Biochemist: How does a small helical protein grip a site that mixes greasy aromatic and leucine side chains with loops whose backbone needs polar partners? The target is a dioxygenase from Pseudomonadota, and the binder has 74 residues.

Target: MACTNEISAAPVLFLSHGGGPLPLLGHSGHAEMVRTFEKLRTGLPPSPAAIILISAHWEAQPVEVTGGATPSLIYDYYGFPPESYGIKYPALGKPELATAVSRHLNEQGIPSQINGRRGFDHGMFIPLRMLYPKADIPVVQLSLDASLDPGLHVRVGRALREFRAQNIMIIGSGFSFHNLSVFFSPKTPTAGVSIADFTQWLDAVMSGQELSEEERTARLEQWEQAPSARFCHPREEHLLPLHCCFGASGSAVSEIYSFKTMGVESRCYLWNT

Starting binder: MKTLKELIEEFQKLAKKIIEDIENGEVDFDEFDELHKIFKQLIEMGKDDNDDILANAIMQYFYIAEKVKEKKKR

In silico complex, binder last:
Amino acid sequence: MACTNEISAAPVLFLSHGGGPLPLLGHSGHAEMVRTFEKLRTGLPPSPAAIILISAHWEAQPVEVTGGATPSLIYDYYGFPPESYGIKYPALGKPELATAVSRHLNEQGIPSQINGRRGFDHGMFIPLRMLYPKADIPVVQLSLDASLDPGLHVRVGRALREFRAQNIMIIGSGFSFHNLSVFFSPKTPTAGVSIADFTQWLDAVMSGQELSEEERTARLEQWEQAPSARFCHPREEHLLPLHCCFGASGSAVSEIYSFKTMGVESRCYLWNT
Amino acid sequence: MKTLKELIEEFQKLAKKIIEDIENGEVDFDEFDELHKIFKQLIEMGKDDNDDILANAIMQYFYIAEKVKEKKKR
Repeated sequence: MACTNEISAAPVLFLSHGGGPLPLLGHSGHAEMVRTFEKLRTGLPPSPAAIILISAHWEAQPVEVTGGATPSLIYDYYGFPPESYGIKYPALGKPELATAVSRHLNEQGIPSQINGRRGFDHGMFIPLRMLYPKADIPVVQLSLDASLDPGLHVRVGRALREFRAQNIMIIGSGFSFHNLSVFFSPKTPTAGVSIADFTQWLDAVMSGQELSEEERTARLEQWEQAPSARFCHPREEHLLPLHCCFGASGSAVSEIYSFKTMGVESRCYLWNT
Repeated sequence: MKTLKELIEEFQKLAKKIIEDIENGEVDFDEFDELHKIFKQLIEMGKDDNDDILANAIMQYFYIAEKVKEKKKR
């Protein structure tokens, strides 16, 4: 491998990916997200060697990795206008990377297997259409483990960390807030406080320079003890990609991107180190 | 008394019709009001669930509501 004094690791990025195809349909409740992703894109490497993406929309046991060379898109939404099923993102897979990832996960005691048939879900192609519109970077998707165990997901991320030195970017695609009932209801003052409390807790854990990796790990493992945690995430599948992102970085975030999605405070977290 | 499954089916049937009308430049405000009523019932029945079908319905509703709002501004 490269033997230089300053091999820069590829970044790690946690995304709040919005609601289905809406970010690409011009929905006003996603306008801040779209502008934020435009800013985010300017700070990302233009040509990483590949992207490993963990999507909230894929759960498996054991952890699965997309193994196809030319995965199709899964339009895992329905009943939208026809143009939402015409969205193209012809990114290639990377079978040799998928094999390396799955093998390494197993070596680290995390059961994993290749899924040679699974395509890319919208948690991948909607945000990547905005961040890498040329679709010229190979992508490998990784499932969450169906256990939804937070410690296991930190460990998944730690196993991915070494791939960053190969100019491979790690993206966790979820949502910093995912309580469906809040999106369609008028926001009450109580809901607003609950969202703010949890979001501030996330920001403090992710950015706290005084926290060791062990301390940050413990807080993320015990995320349910955070203020309003289960109000914000009745089910944690949209949060756990963040656990993977932290595991892949091990440090405080470099940047926090704040925006509202359909009126709800949302975050993306970027690690440049 | 309707089941959650029956409400989802009613929602999808009406949402599909409204989306087709929107693609043709038409908005029927009475149909949107009906969709809104079905949506509220669906959300109340499913408020403790976080499943993909409900998530999809919510996003369809937001798309439709915005298009209806745009038409009112004309």

Structural biologist: It must cover nonpolar surface without stranding hydrogen-bonding groups. Every structure and effect here is computed, with no binding measurements involved. Each mutant is compared with the parent, the best binder so far.

Biochemist: Is binding diminished in the mutant with Asp51 to Gln, Gln60 to Arg and Tyr63 to Phe?

Structural biologist: Yes, predicted binding is greatly diminished. In the parent's third helix, Asp51 grazes target Leu180, Gln60 hydrogen-bonds to the target's Gly79 backbone, and Tyr63 rests against target Leu22, Leu25 and Pro81. The mutant cannot be placed reliably, so no single swap takes the blame.

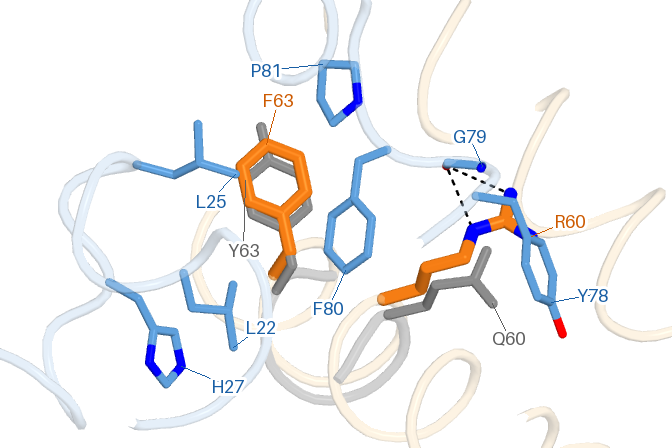
Tyr63 to Phe and Gln60 to Arg, with old side chains gray, new ones orange, and target residues including Leu22, Gly79 and Pro81 blue. Dashes in these pictures mark polar contacts in a single prediction; a bond that most other predictions lack is treated as absent in the text.

Biochemist: Would Phe39 to Ala disrupt binding?

Structural biologist: No, it enhances predicted binding, and this becomes the parent. Both side chains reach target Phe184 from the second helix. Binder Ile43 now meets target Ser181, and binder Glu23 no longer sits near the like-charged target Glu83. Removing the ring may let the helix settle more comfortably.

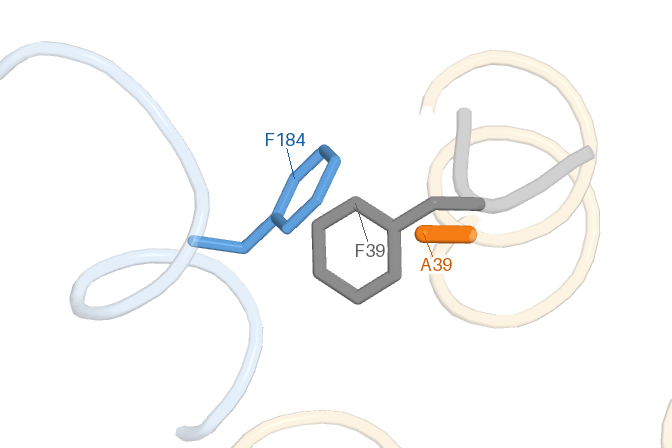
Phe39 to Ala beside target Phe184.

Biochemist: After Asp51 to Tyr, does binding go down?

Structural biologist: No, it stays about level in the prediction, so the parent stands. Where aspartate only brushes target Leu180, tyrosine lies against target His178 and Leu180 and hydrogen-bonds to their backbones. Binder Phe62 loses target His27, perhaps offsetting that gain.

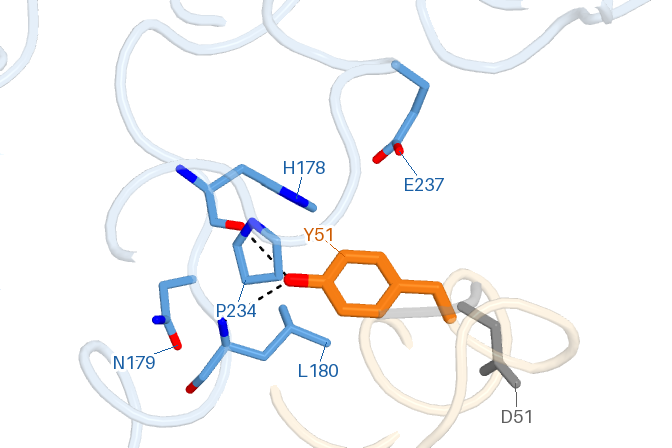
Asp51 to Tyr near target His178, Asn179 and Leu180.

Biochemist: Is binding diminished in the Asn56 to Gln mutant?

Structural biologist: Yes, computed binding falls sharply. Asn56, on the third helix, nestles against target Tyr77 and Tyr78 and bonds to the latter's backbone. Glutamine adds backbone bonds to target Asp76 and Tyr77, but binder Met59 loses target Phe80 and binder Phe62 loses target His27. The extra methylene plausibly buys those bonds at the expense of neighboring fit.

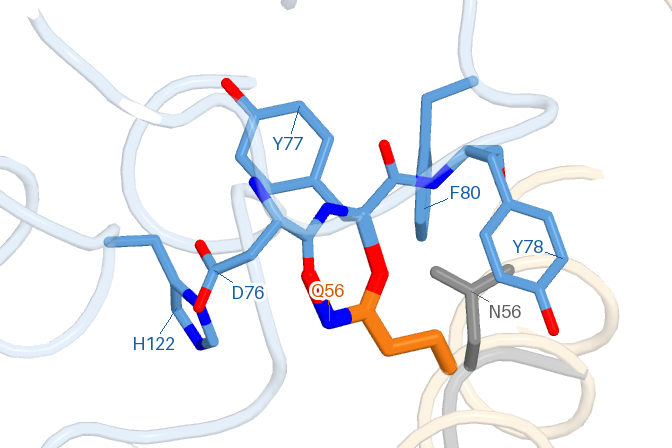
Asn56 to Gln with target Asp76, Tyr77 and Tyr78.

Biochemist: Would Ala39 to Leu, Ile58 to Thr and Tyr63 to Gln disrupt binding?

Structural biologist: Yes, predicted binding is badly disrupted, and no trustworthy arrangement emerges. The parent's Ala39 and Ile58 both touch target Phe184, while Tyr63 covers the target's leucines and proline. Making two of these positions more polar probably hurts, though their effects cannot be separated.

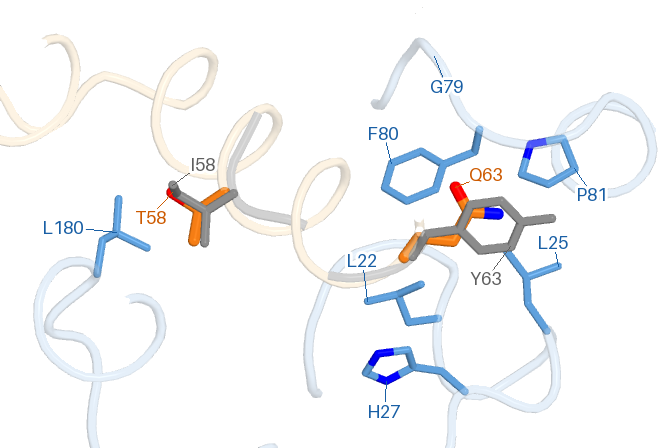
Tyr63 to Gln and Ile58 to Thr with target Leu22, Leu25, Pro81 and Leu180.

Biochemist: After Phe62 to Asn, does binding go down?

Structural biologist: No, it is predicted to go up instead, giving a new parent. This third-helix phenylalanine contacts target His27, Phe183, Phe184 and Met262. Asparagine keeps Met262, hydrogen-bonds to the Phe183 backbone, and bonds to His27 through its own backbone. Binder Ile58 and Met59 also gain target Phe183, and binder Leu54 gains target Leu180, suggesting that the smaller residue lets its neighbors close in.

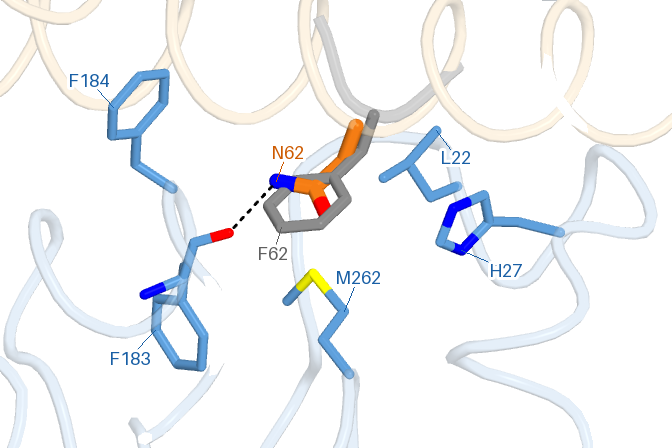
Phe62 to Asn among target His27, Phe183, Phe184 and Met262.

Biochemist: Is binding diminished with Met59 to Tyr?

Structural biologist: Yes, severely, according to the prediction. From the third helix, methionine fits among target Gly19, Leu22, Phe80, Phe183 and Met262. Tyrosine trades both phenylalanines for target Leu180 and the binder shifts, its Ile19 leaving target Pro81 and its His36 and Lys40 leaving target Phe184. A rigid ring with a polar tip seems hard to accommodate.

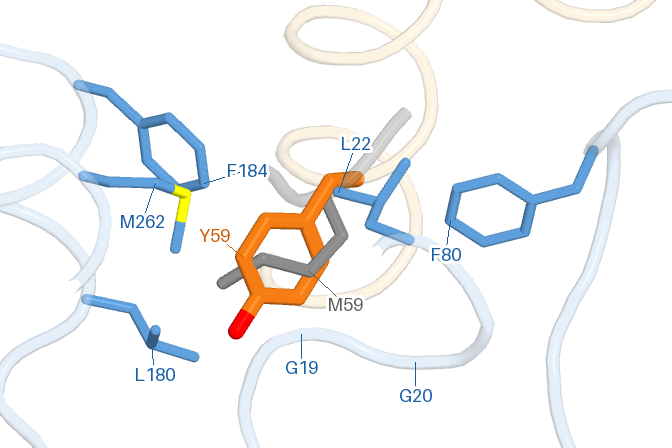
Met59 to Tyr among target Gly19, Leu22, Phe80 and Met262.

Biochemist: Would His36 to Thr, Lys40 to Arg and Ala57 to Asn disrupt binding?

Structural biologist: No, modelled binding looks undisturbed, and the parent stays. Binder positions 36 and 40, on the second helix, touch target Phe184 either way. Asn57 hydrogen-bonds to target Tyr78 where alanine has no lasting contact, yet the combination brings no net benefit.

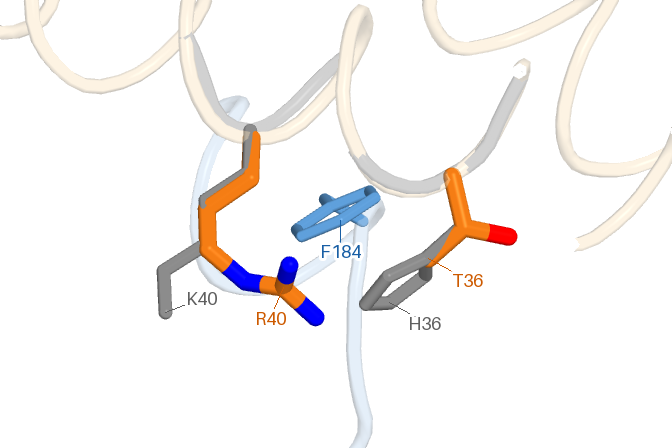
Lys40 to Arg and His36 to Thr around target Phe184.

Biochemist: After Asn56 to His, does binding go down?

Structural biologist: Yes, predicted binding goes far down. Histidine still touches target Tyr77 and Tyr78, but its backbone partner changes from Tyr78 to target Asp76. Although the binder's Ile53 backbone picks up Tyr78, binder Met59 again loses target Phe80. Both larger replacements share that loss, which suggests a size limit.

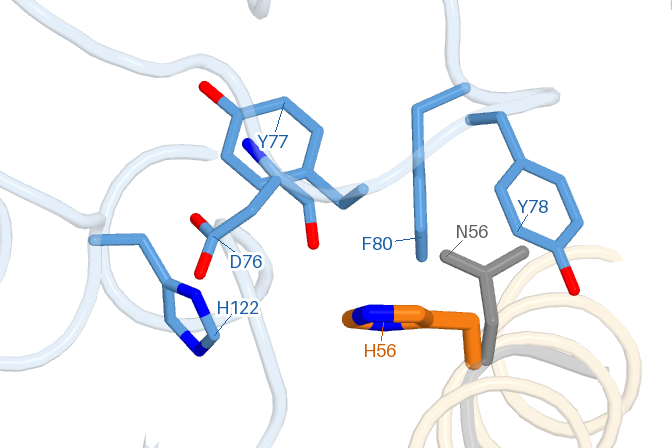
Asn56 to His with target Asp76, Tyr77, Tyr78 and Phe80.

Biochemist: Is binding diminished in the Met59 to Phe mutant?

Structural biologist: No, computed binding is essentially undiminished, though the parent keeps methionine. Phenylalanine retains target Gly19, Phe183 and Met262 while giving up Leu22 and Phe80, and binder Ile19 loses target Pro81. Since a ring is tolerated, tyrosine's trouble is probably its hydroxyl.

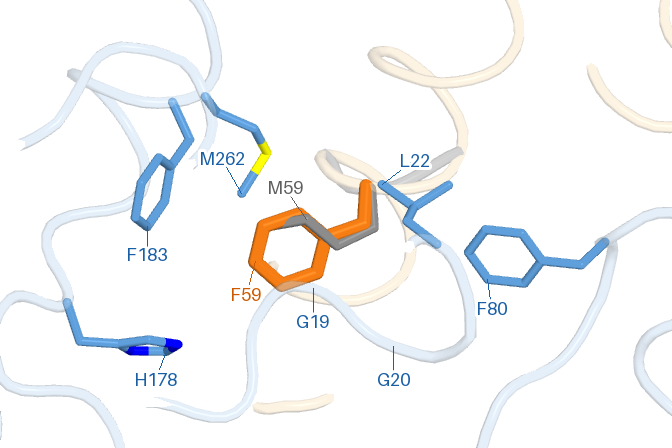
Met59 to Phe among target Gly19, Phe183 and Met262.

Biochemist: Would Tyr63 to Met disrupt binding?

Structural biologist: Yes, predicted binding weakens. The binder docks differently, with methionine against target His178, Leu180, Phe183 and Phe184 instead of Leu22, Leu25 and Pro81. Tyrosine's broad ring may help set the orientation.

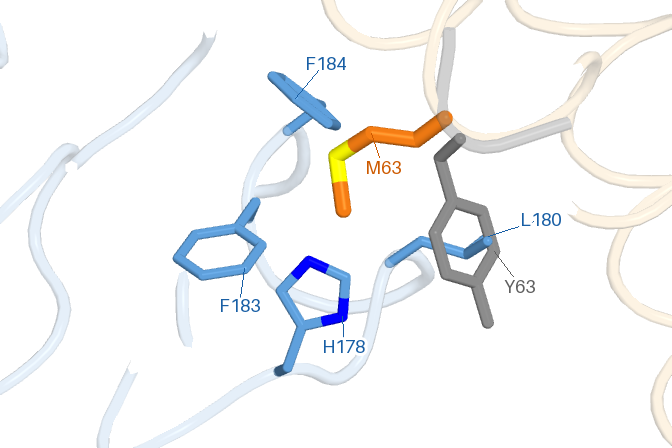
Tyr63 to Met, with the old binder laid onto the new pose, near target His178, Leu180, Phe183 and Phe184.

Biochemist: After Asp51 to Tyr, Ile53 to Thr and Glu66 to Asp, does binding go down?

Structural biologist: No, it goes up in the prediction, and all three third-helix swaps enter the parent. Tyr51 lies against target His178 and Leu180, bonding to the histidine's side chain and backbone. Thr53, like isoleucine, skims target Tyr78, and Asp66 preserves glutamate's contact with target His27 and bonds to Ser28. Binder Leu54 loses target Leu180. Tyr51 changes the contacts most, but alone it is neutral in an earlier parent, so credit stays with the combination.

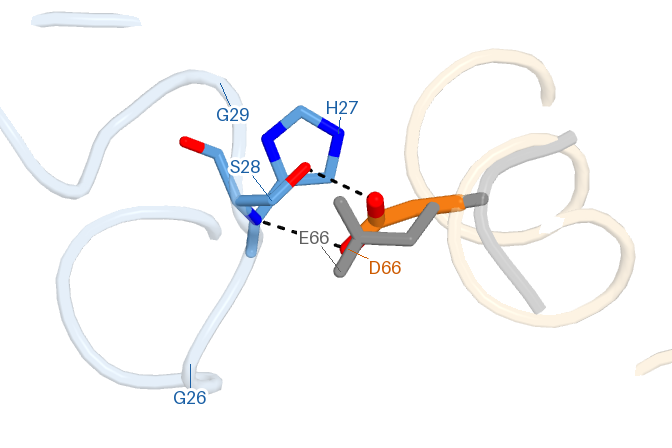
Glu66 to Asp beside target His27 and Ser28.

Biochemist: Is binding diminished with Ile19 to Val, His36 to Thr and Ala55 to Glu?

Structural biologist: No, expected binding is about the same, so none is kept. Val19, on the first helix, still meets target Pro81, and Thr36 still meets target Phe184. Glu55 retains alanine's contact with target Leu180 and adds a hydrogen bond to His178, which may only repay the cost of stripping water from a carboxylate.

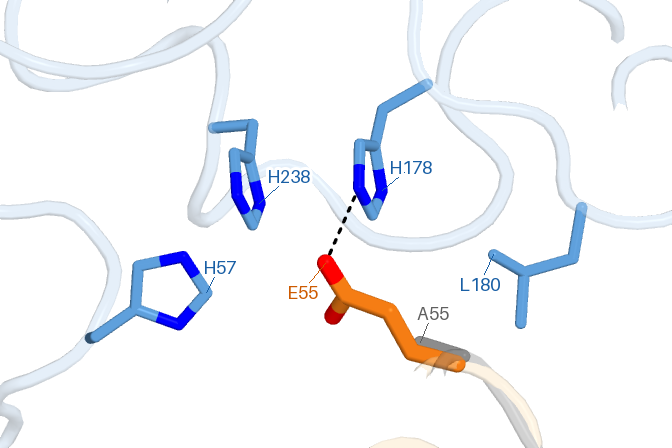
Ala55 to Glu near target His178 and Leu180.

Biochemist: Would Gln60 to Tyr disrupt binding?

Structural biologist: Yes, modelled binding is heavily disrupted. Both residues touch target Gly79 and Phe80 and bond to the Gly79 backbone, so local contacts don't explain it. Binder Ile19 loses target Pro81 and binder Ile43 loses target Leu180, hinting that the bulk disturbs the wider fit.

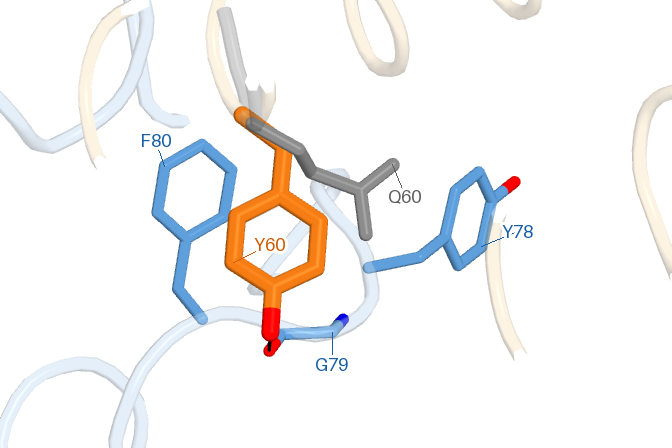
Gln60 to Tyr beside target Tyr78, Gly79 and Phe80.

Biochemist: After His36 to Thr, Ile58 to Val and Met59 to Tyr, does binding go down?

Structural biologist: Yes, predicted binding drops steeply, leaving no dependable complex. The parent's His36 touches target Phe184, and its Ile58 touches target Phe183 and Phe184. Tyr59 is the likeliest culprit, being harmful alone, though shortening Ile58 may contribute.

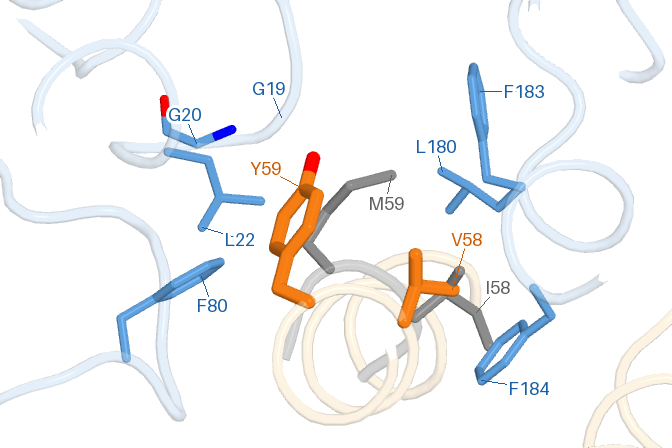
Met59 to Tyr and Ile58 to Val with target Leu22, Phe80, Phe183 and Phe184.

Biochemist: Which design comes out best?

Structural biologist: The one carrying Phe39 to Ala, Asp51 to Tyr, Ile53 to Thr, Phe62 to Asn and Glu66 to Asp. It is predicted to bind far better than the starting binder, with a confidently modelled interface.

Final binder: MKTLKELIEEFQKLAKKIIEDIENGEVDFDEFDELHKIAKQLIEMGKDDNYDTLANAIMQYNYIADKVKEKKKR

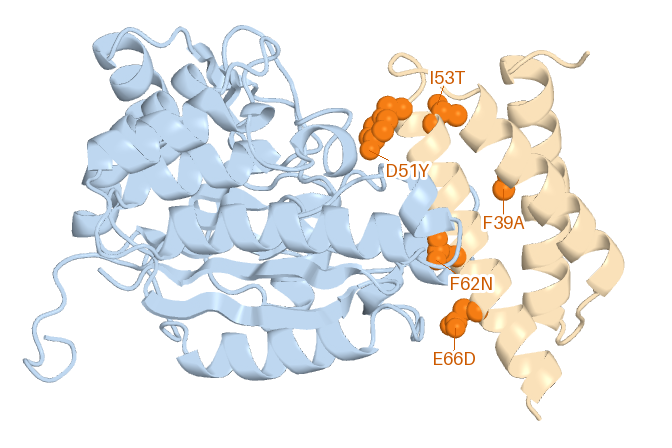
The whole final complex, with the target pale blue, the binder pale orange, and side chains that differ from the start as orange spheres.

Biochemist: What does this target want from a binder?

Structural biologist: The predictions favor an interface carried mainly by the third helix. For nonpolar cover, they favor Ile58 against target Phe183 and Phe184, methionine or phenylalanine at 59 by target Gly19 and Met262, and Tyr63 over target Leu22, Leu25 and Pro81. For polar pairing, they favor Asn56, Gln60 and Asn62, reaching the backbones of target Tyr78, Gly79 and Phe183 respectively. An acidic residue at 66 bonds to target Ser28, and Tyr51, alongside its companion swaps, suits target His178. On the second helix, they favor a small residue at 39.

They disfavor larger residues at binder position 56, tyrosine at 59 or 60, and methionine at 63. Added hydrogen bonds alone promise little predicted gain, especially when neighboring packing suffers.